A tryptophan lies on a strand of the target's surface, a broad aromatic ring among smaller neighbours: what should a binder place around it? The target is a DUF3768 domain-containing protein from Caulobacter, and the binder is a nanobody. No laboratory measurement stands behind what follows; the structures and the effects on binding are all computed predictions.

Target sequence: MTTIDASPVRELNDRFRMEVDHTLGRWVITSALNAKGPLFVQRACRAVQTFTAFGPENDPFGEHDCATLTLDNEAIIWKIDTYLDAEMKYAADHPEDPKRSYRVMTVMLSSDY
Starting binder: QVQLQESGGGLVQAGGSLRLSCAASGSSTYILYDGWYRQAPGKEREQVAGIIINGKLRYADSVKGRFTISRDNDTVYLQMNSLKPEDTAVYYCAAYPLVVLGSGPDTEYWGQGTQVTVSS

The predicted pose of the binder on its target:
């Protein structure tokens, strides 16, 4: 539990991850994760949506923008990158403003990292 | 590729009901979000309802309690009850896929739209 008010960036990251708010960006997976098959891919995405095990060790800035989870003894890594726009060339200057930022969620196997 | 086709639109009196259908066809693709959108003349397209891959449902405030989104296999439905003239619009279904890195640019899929007209 945090005693600090949620940051605007964390709120957008949580909405993008938990609600799959497509107005904020898009989700992608790696070829290796895709190769695990459709049931595993669906379960991985659902696990990312329901992940809550944030703490100082893995989320020191409280932005809820990346973590690792385990599914069927596989380590799954997910990460949200925030860009200026959909061209994904530059980092967002205003990641807290959904009209001035574009998010990409990447879900991958640890072997992809 | 996924192809989407809407059906079930038409003319209805205020207070009536319509059920829209969105049939999906094409190759297997993981869908993260299925949604219904609408656009009235001169207005921006707005989200009406959606289903997230985990089963969670979302509704615009303006239709909450009157519209119900559901999915049965490859078909997404929008049950519209207690229709008002303000609901008059072209309704579109959309599907937001899970994109595989390196497969090239891929975007959401949209249907062609179906007209709903609510007369008072």
């Amino acid at each position: 539990m945090t005693t600090i008010d949620a940051s605007p960036v964390r709120e957008l990251n949580d909405r993008f991850r938990m609600e799959v708010d497509h107005t904020l960006g898009r989700w992608v997976i790696t070829s290796a994760l895709n190769a695990k098959g459709p049931l595993f891919v669906q379960r991985a995405c659902r696990a990312v949506q329901t992940f809550t095990a944030f703490g100082p060790e893995n989320d020191p800035f409280g932005e809820h923008d990346c973590a690792t989870l385990t599914l069927d003894n596989e380590a799954i890594i997910w990460k949200i990158d925030t860009y200026l726009d959909a061209e994904m060339k530059y980092a967002a200057d205003h990641p807290e403003d959904p009209k001035r930022s574009y998010r990409v969620m990447t879900v991958m196997l640890s072997s992809d990292y | 590729q996924v192809q989407l086709q809407e059906s079930g639109g038409g003319l209805v009196q205020a207070g009536g009901s319509l059920r829209l259908s969105c049939a999906a066809s094409g190759s297997s693709t993981y869908i993260l979000y299925d949604g219904w959108y609408r656009q009235a003349p001169g207005k921006e397209r707005e989200q009406v309802a959606g289903i997230i891959i985990n089963g969670k449902l979302r509704y615009a405030d303006s239709v909450k309690g009157r519209f119900t989104i559901s999915r049965d296999n490859d078909t997404v439905y929008l049950q519209m009850n207690s229709l008002k003239p303000e609901d008059t619009a072209v309704y579109y279904c959309a599907a937001y896929p899970l994109v595989v890195l390196g497969s090239g640019p891929d975007t959401e899929y949209w249907g062609q739209g179906t007209q709903v007209t609510v007369s008072s």

Numbering simply counts along each chain. The tryptophan is target W27, on the strand G25 to I29. Beside it lie V20 and H22, and a helical face offers N34, P38, V41, C45, R46 and Q49. In the starting design, the first reference, binder L32 and L98 pack on W27, Y37 and Y96 hydrogen-bond to H22, and the backbones of V99 and L101 pair with the strand.

What happens when the binder changes K to H at position 56, Y to E at 96, L to W at 98 and L to V at 101? In the reference, K56 forms a salt bridge with target E19, Y96 packs on H22, L98 packs on W27, V28, I29 and C45, and L101 packs on V28.

Result: the variant scores far below the reference, which stays. The model gives no trustworthy placement, so there are no new contacts to read. Plausibly the added bulk at 98 or the acid at 96 disturbs the site, but four mutations arrive together and none can be singled out.

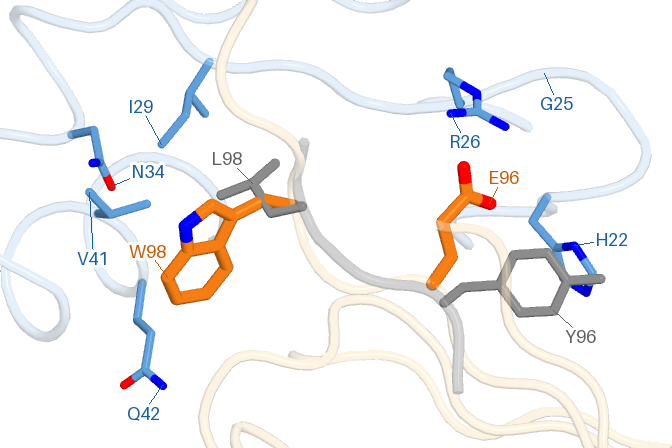
L to W at position 98 and Y to E at position 96, shown with target residues including H22, R26 and I29. Each close-up shows one of several predicted models, with close polar atoms joined by dashes; the description keeps to bonds found in a majority of the models.

Now two conservative mutations: Y to F at position 33 and K to R at 56. Y33 packs on target H22, and K56 holds its salt bridge with E19. Does so small a change matter?

Result: it is predicted to be very harmful, and the reference stands. Again the complex is not placed reliably. The contacts do not explain this, since arginine keeps the positive charge and phenylalanine keeps the ring.

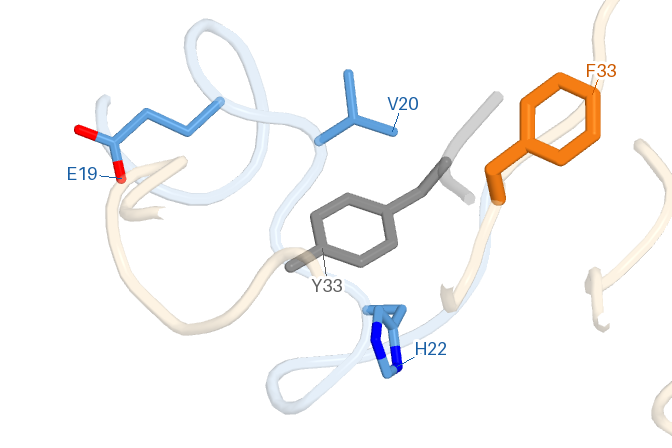
Y to F at position 33, shown with target E19, V20 and H22.

Consider I to T at position 52 with N to S at 54. I52 packs on target E19 and V20; N54 packs on Q49. How do two small hydroxyl side chains fare here?

Result: the variant is far superior by the score and becomes the reference. T52 still packs on V20 and now hydrogen-bonds to Q49; S54 also hydrogen-bonds to Q49 and packs on R46. Y33 gains V20, while L98 loses C45. A likely reason is that small polar groups suit the polar glutamine.

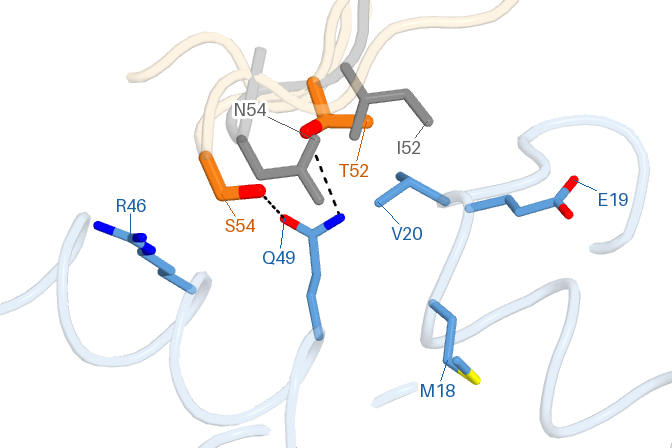
I to T at position 52 and N to S at position 54, shown with target residues including E19, V20, R46 and Q49.

What if T becomes V at position 52, alongside Y to H at 96, G to E at 104 and D to E at 106? T52 touches target V20 and Q49, Y96 packs on H22, G104 has no steady contact, and D106 only grazes R26.

Result: this variant is predicted to bind more weakly, so the reference is kept. V52 holds V20 but loses the hydrogen bond to Q49, which a valine side chain cannot make; that may be part of the cost. H96 still packs on H22, the two glutamates add nothing steady, and Y33 loses V20.

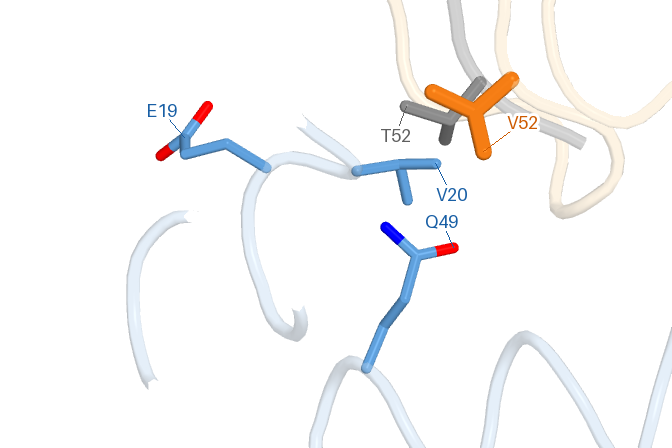
T to V at position 52, shown with target E19, V20 and Q49.

Next, Y to W at position 30, R to L at 58, L to M at 98 and V to T at 100. Y30 packs on target I29, P38 and V41 and hydrogen-bonds to N34. R58 brushes E19 and D21, L98 packs on W27, V28 and I29, and V100 packs on I29 and N34. Is a larger ring at 30 an advantage?

Result: the set is expected to reduce affinity severely, and the reference remains. W30 keeps only P38, M98 touches I29 and C45 but not W27, T100 shifts to S31, and L58 packs on E19. New backbone hydrogen bonds from I53 to R46 and S54 to Q49 do not compensate. The lost packing probably contributes, though no single mutation can be blamed.

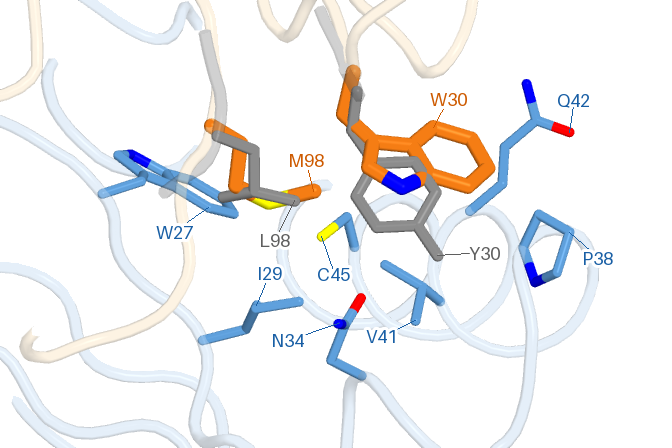
L to M at position 98 and Y to W at position 30, shown with target residues including W27, I29, N34 and P38.

How much do the tyrosines matter? This variant changes Y to S at position 30 and Y to D at 33. Y30 has the contacts just described; Y33 packs on target V20 and H22.

Result: it scores below the reference, which is retained. S30 merely grazes P38 and V41, and D33 merely grazes H22. R58 gains a hydrogen bond to the backbone of E19, and L98 regains C45, yet the balance is negative. The likely reason is size: neither small side chain covers what a tyrosine ring covers.

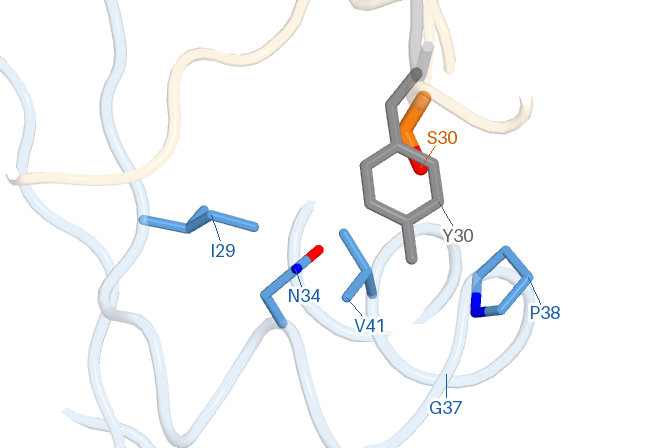
Y to S at position 30, shown with target residues including I29, N34, P38 and V41.

Return to the tryptophan. L becomes V at position 98, and P becomes D at 105. L98 packs on target W27, V28 and I29; P105 only brushes R26. Is a shorter side chain a loss?

Result: the variant is superior by the score, and both mutations are carried forward. V98 packs on W27, V28, I29 and C45, and L32 also reaches C45. D105 has no steady contact. The compact valine may fit better against the strand, though the pair was not separated.

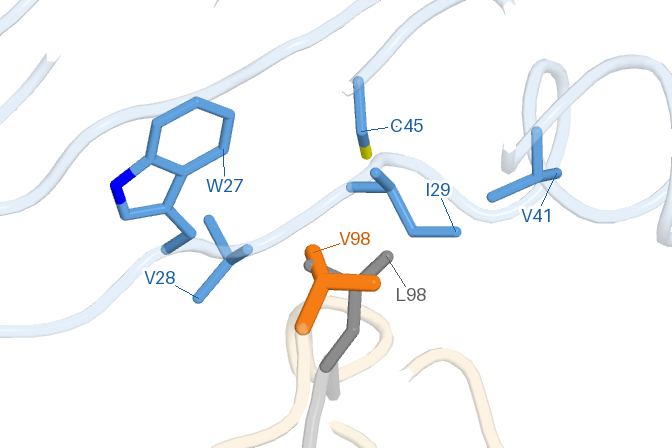
L to V at position 98, shown with target residues including W27, V28, I29 and C45.

Suppose L changes to Y at position 32 and V to M at 98. L32 packs on target V20, W27 and C45, and V98 on W27, V28, I29 and C45. Would longer side chains hold the tryptophan better?

Result: the prediction is very harmful, and the reference is unchanged. Y32 gains a side-chain hydrogen bond to the backbone of W27 but loses C45; M98 loses V28. V99 also loses its backbone bond with W27, even as R58 gains a salt bridge with D21. The extra size may upset the strand pairing.

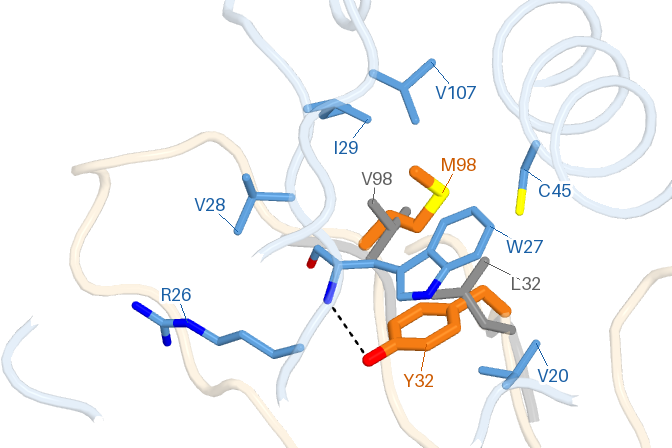
V to M at position 98 and L to Y at position 32, shown with target residues including V20, W27, V28 and C45.

Four mutations follow: Y to F at position 96, P to M at 97, L to A at 101 and E to L at 108. Y96 packs on target H22, P97 grazes W27, L101 packs on V28 with a backbone bond to I29, and E108 has no steady contact. What does removing a hydroxyl at 96 do in this company?

Result: the variant is predicted to bind more tightly and becomes the reference. F96 now packs on V20, H22, R26 and W27, and L108 packs on H22. A101 keeps both of its contacts, M97 still only grazes W27, and T52 adds E19. The wider nonpolar packing probably helps, but the credit is shared.

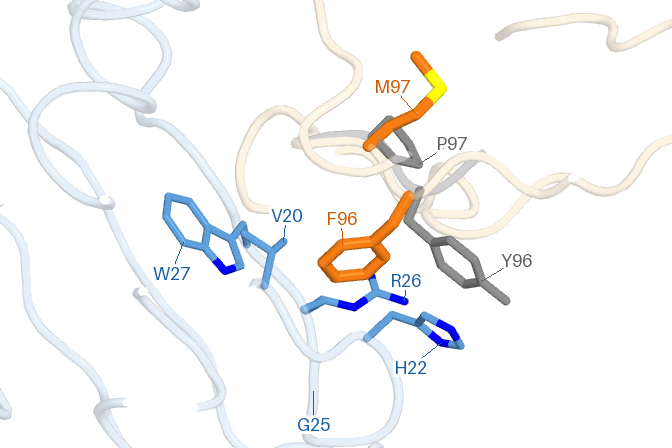
Y to F at position 96 and P to M at position 97, shown with target residues including V20, H22, R26 and W27.

What of L to R at position 32 with F to L at 96? L32 packs on target V20, W27 and C45; F96 packs on V20, H22, R26 and W27.

Result: it scores far below the reference, which holds. No dependable placement emerges. Arginine's charge is a plausible problem in a largely nonpolar spot, but the change at 96 may share the blame.

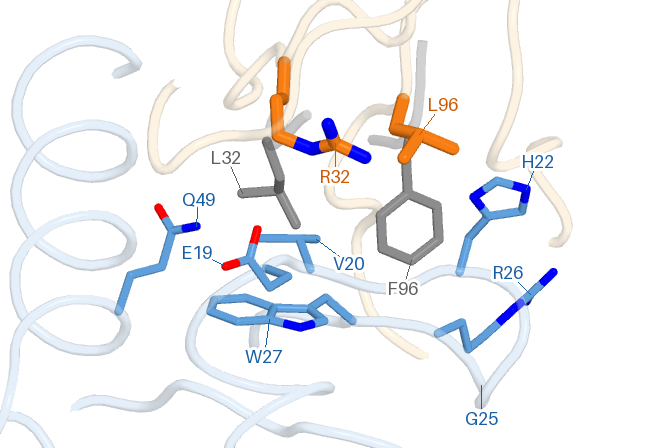
F to L at position 96 and L to R at position 32, shown with target residues including V20, H22, W27 and Q49.

Here F to L at position 96 comes with T to Y at 52. T52 packs on target E19 and V20, and F96 on its four neighbours. Can leucine stand in for the ring?

Result: the variant is much inferior by the score and is set aside. L96 keeps V20 and H22 but loses R26 and W27, while Y52 keeps only E19. Y33 loses V20 and H22, and Y37 loses its hydrogen bond to H22. Leucine's smaller, non-aromatic side chain may cover too little, though Y52 could equally be at fault.

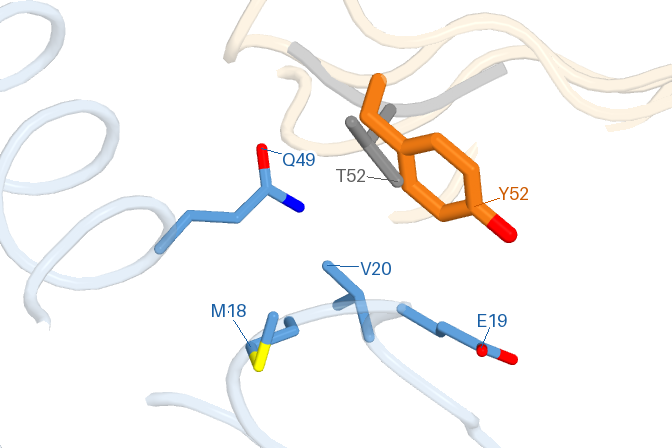
T to Y at position 52, shown with target residues including E19, V20 and Q49.

Now S to D at position 54, F to Y at 96, V to L at 98 and A to L at 101. S54 makes backbone and side-chain hydrogen bonds to target Q49; F96 and V98 surround W27; A101 packs on V28. Do extra polar contacts pay?

Result: affinity is expected to fall sharply, and the reference stays. Y96 gains side-chain hydrogen bonds to the backbone of G25, R26 and W27, but loses its packing on W27. D54 packs on Q49 without either hydrogen bond, L101 loses V28, and L108 loses H22. L98 keeps its contacts. The new bonds evidently do not offset the rest; which mutation costs most is unclear.

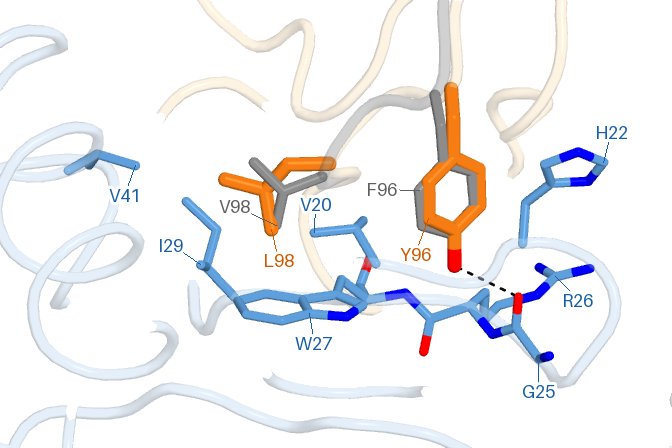
F to Y at position 96 and V to L at position 98, shown with target residues including G25, R26, W27 and I29.

Take L to R at position 32 with T to S at 52. L32 packs on target V20, W27 and C45, and T52 on E19 and V20. Where does this pair land?

Result: far below the reference, which is kept, and once more without a reliable placement. Serine resembles threonine, so the charge at 32 is the likelier culprit, though this is not isolated.

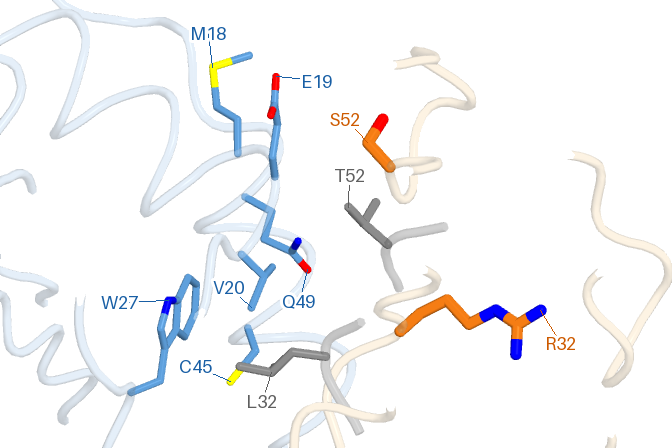
L to R at position 32 and T to S at position 52, shown with target residues including E19, V20, W27 and Q49.

And L to I at position 32 with I to M at 53? L32 has the same three neighbours; I53 packs on target R46.

Result: the pair is predicted to be harmless, scoring about level, and the reference is not replaced. I32 keeps V20, W27 and C45 and adds a backbone hydrogen bond to Q49; M53 packs on Q42, C45 and R46. Similar size and greasiness at 32 probably explain the tolerance.

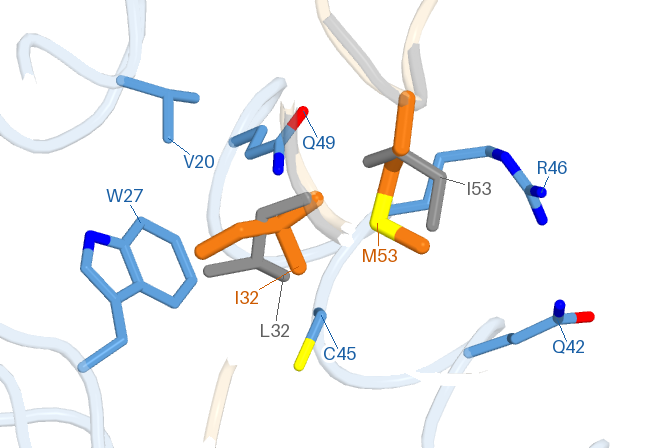
L to I at position 32 and I to M at position 53, shown with target residues including V20, W27, C45 and R46.

Next, T to Y at position 29 and S to A at 54. T29 packs on target P38, while S54 bonds to Q49 through both backbone and side chain. Is either hydroxyl essential?

Result: the score barely moves, and the reference remains. Y29 spreads over P38, L39 and Q42. A54 loses the side-chain bond but keeps the backbone one and packs on Q49. The new packing may offset the lost bond.

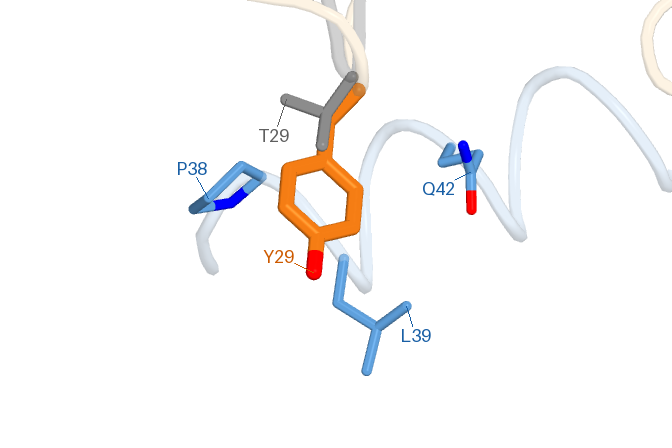
T to Y at position 29, shown with target P38, L39 and Q42.

Finally, L to A at position 32 and F to Y at 96. L32 packs on target V20, W27 and C45, and F96 on V20, H22, R26 and W27. What does each now reach?

Result: the variant is predicted to be strongly harmful, and the reference stands. A32 only grazes V20 and Q49. Y96 keeps all its packing and adds side-chain hydrogen bonds to the backbone of G25 and W27; Y30 regains I29. Alanine is probably too small to fill the space beside W27.

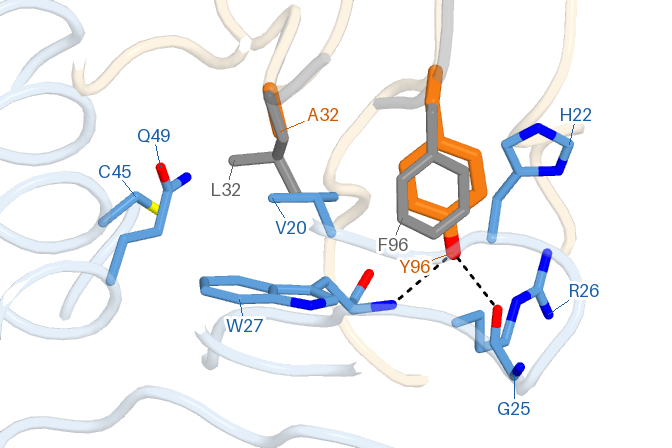
F to Y at position 96 and L to A at position 32, shown with target residues including V20, H22, W27 and C45.

The best design is therefore the reference set by the variant with F96, M97, A101 and L108, which also carries T52, S54, V98 and D105. It is predicted to be far better than the start.

Final binder: QVQLQESGGGLVQAGGSLRLSCAASGSSTYILYDGWYRQAPGKEREQVAGITISGKLRYADSVKGRFTISRDNDTVYLQMNSLKPEDTAVYYCAAFMVVVAGSGDDTLYWGQGTQVTVSS

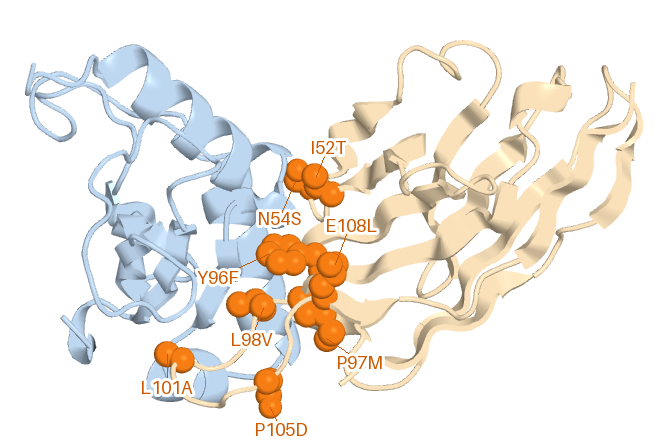
The whole final complex, with the target pale blue, the binder pale orange, and side chains that differ from the start as orange spheres.

So what does this target want? Around W27, the predictions favor a mid-sized aliphatic residue at 32: leucine or isoleucine, whereas every set with arginine, tyrosine or alanine there fares badly. At 98 they favor compact valine; sets with tryptophan or methionine lose, and leucine is workable but was in the weaker designs. At 96 they favor phenylalanine, packing across V20, H22, R26 and W27. Sets with glutamate, histidine, leucine or a return to tyrosine all score lower, always with other changes present.

Near Q49, small side chains suit 52 and 54. Threonine at 52 looks better than valine or tyrosine, though only in mixed sets, and alanine at 54 is tolerated beside Y29. Tyrosines at 30 and 33 and lysine at 56 are best left alone, since every set that alters them loses. Position 101 can be as small as alanine while its backbone still pairs with I29, and leucine at 108 offers packing on H22.

What to avoid, then, is charge or excess bulk beside W27, and trading broad packing for a few hydrogen bonds. Because most mutations came in groups, these remain computed preferences, not proven rules.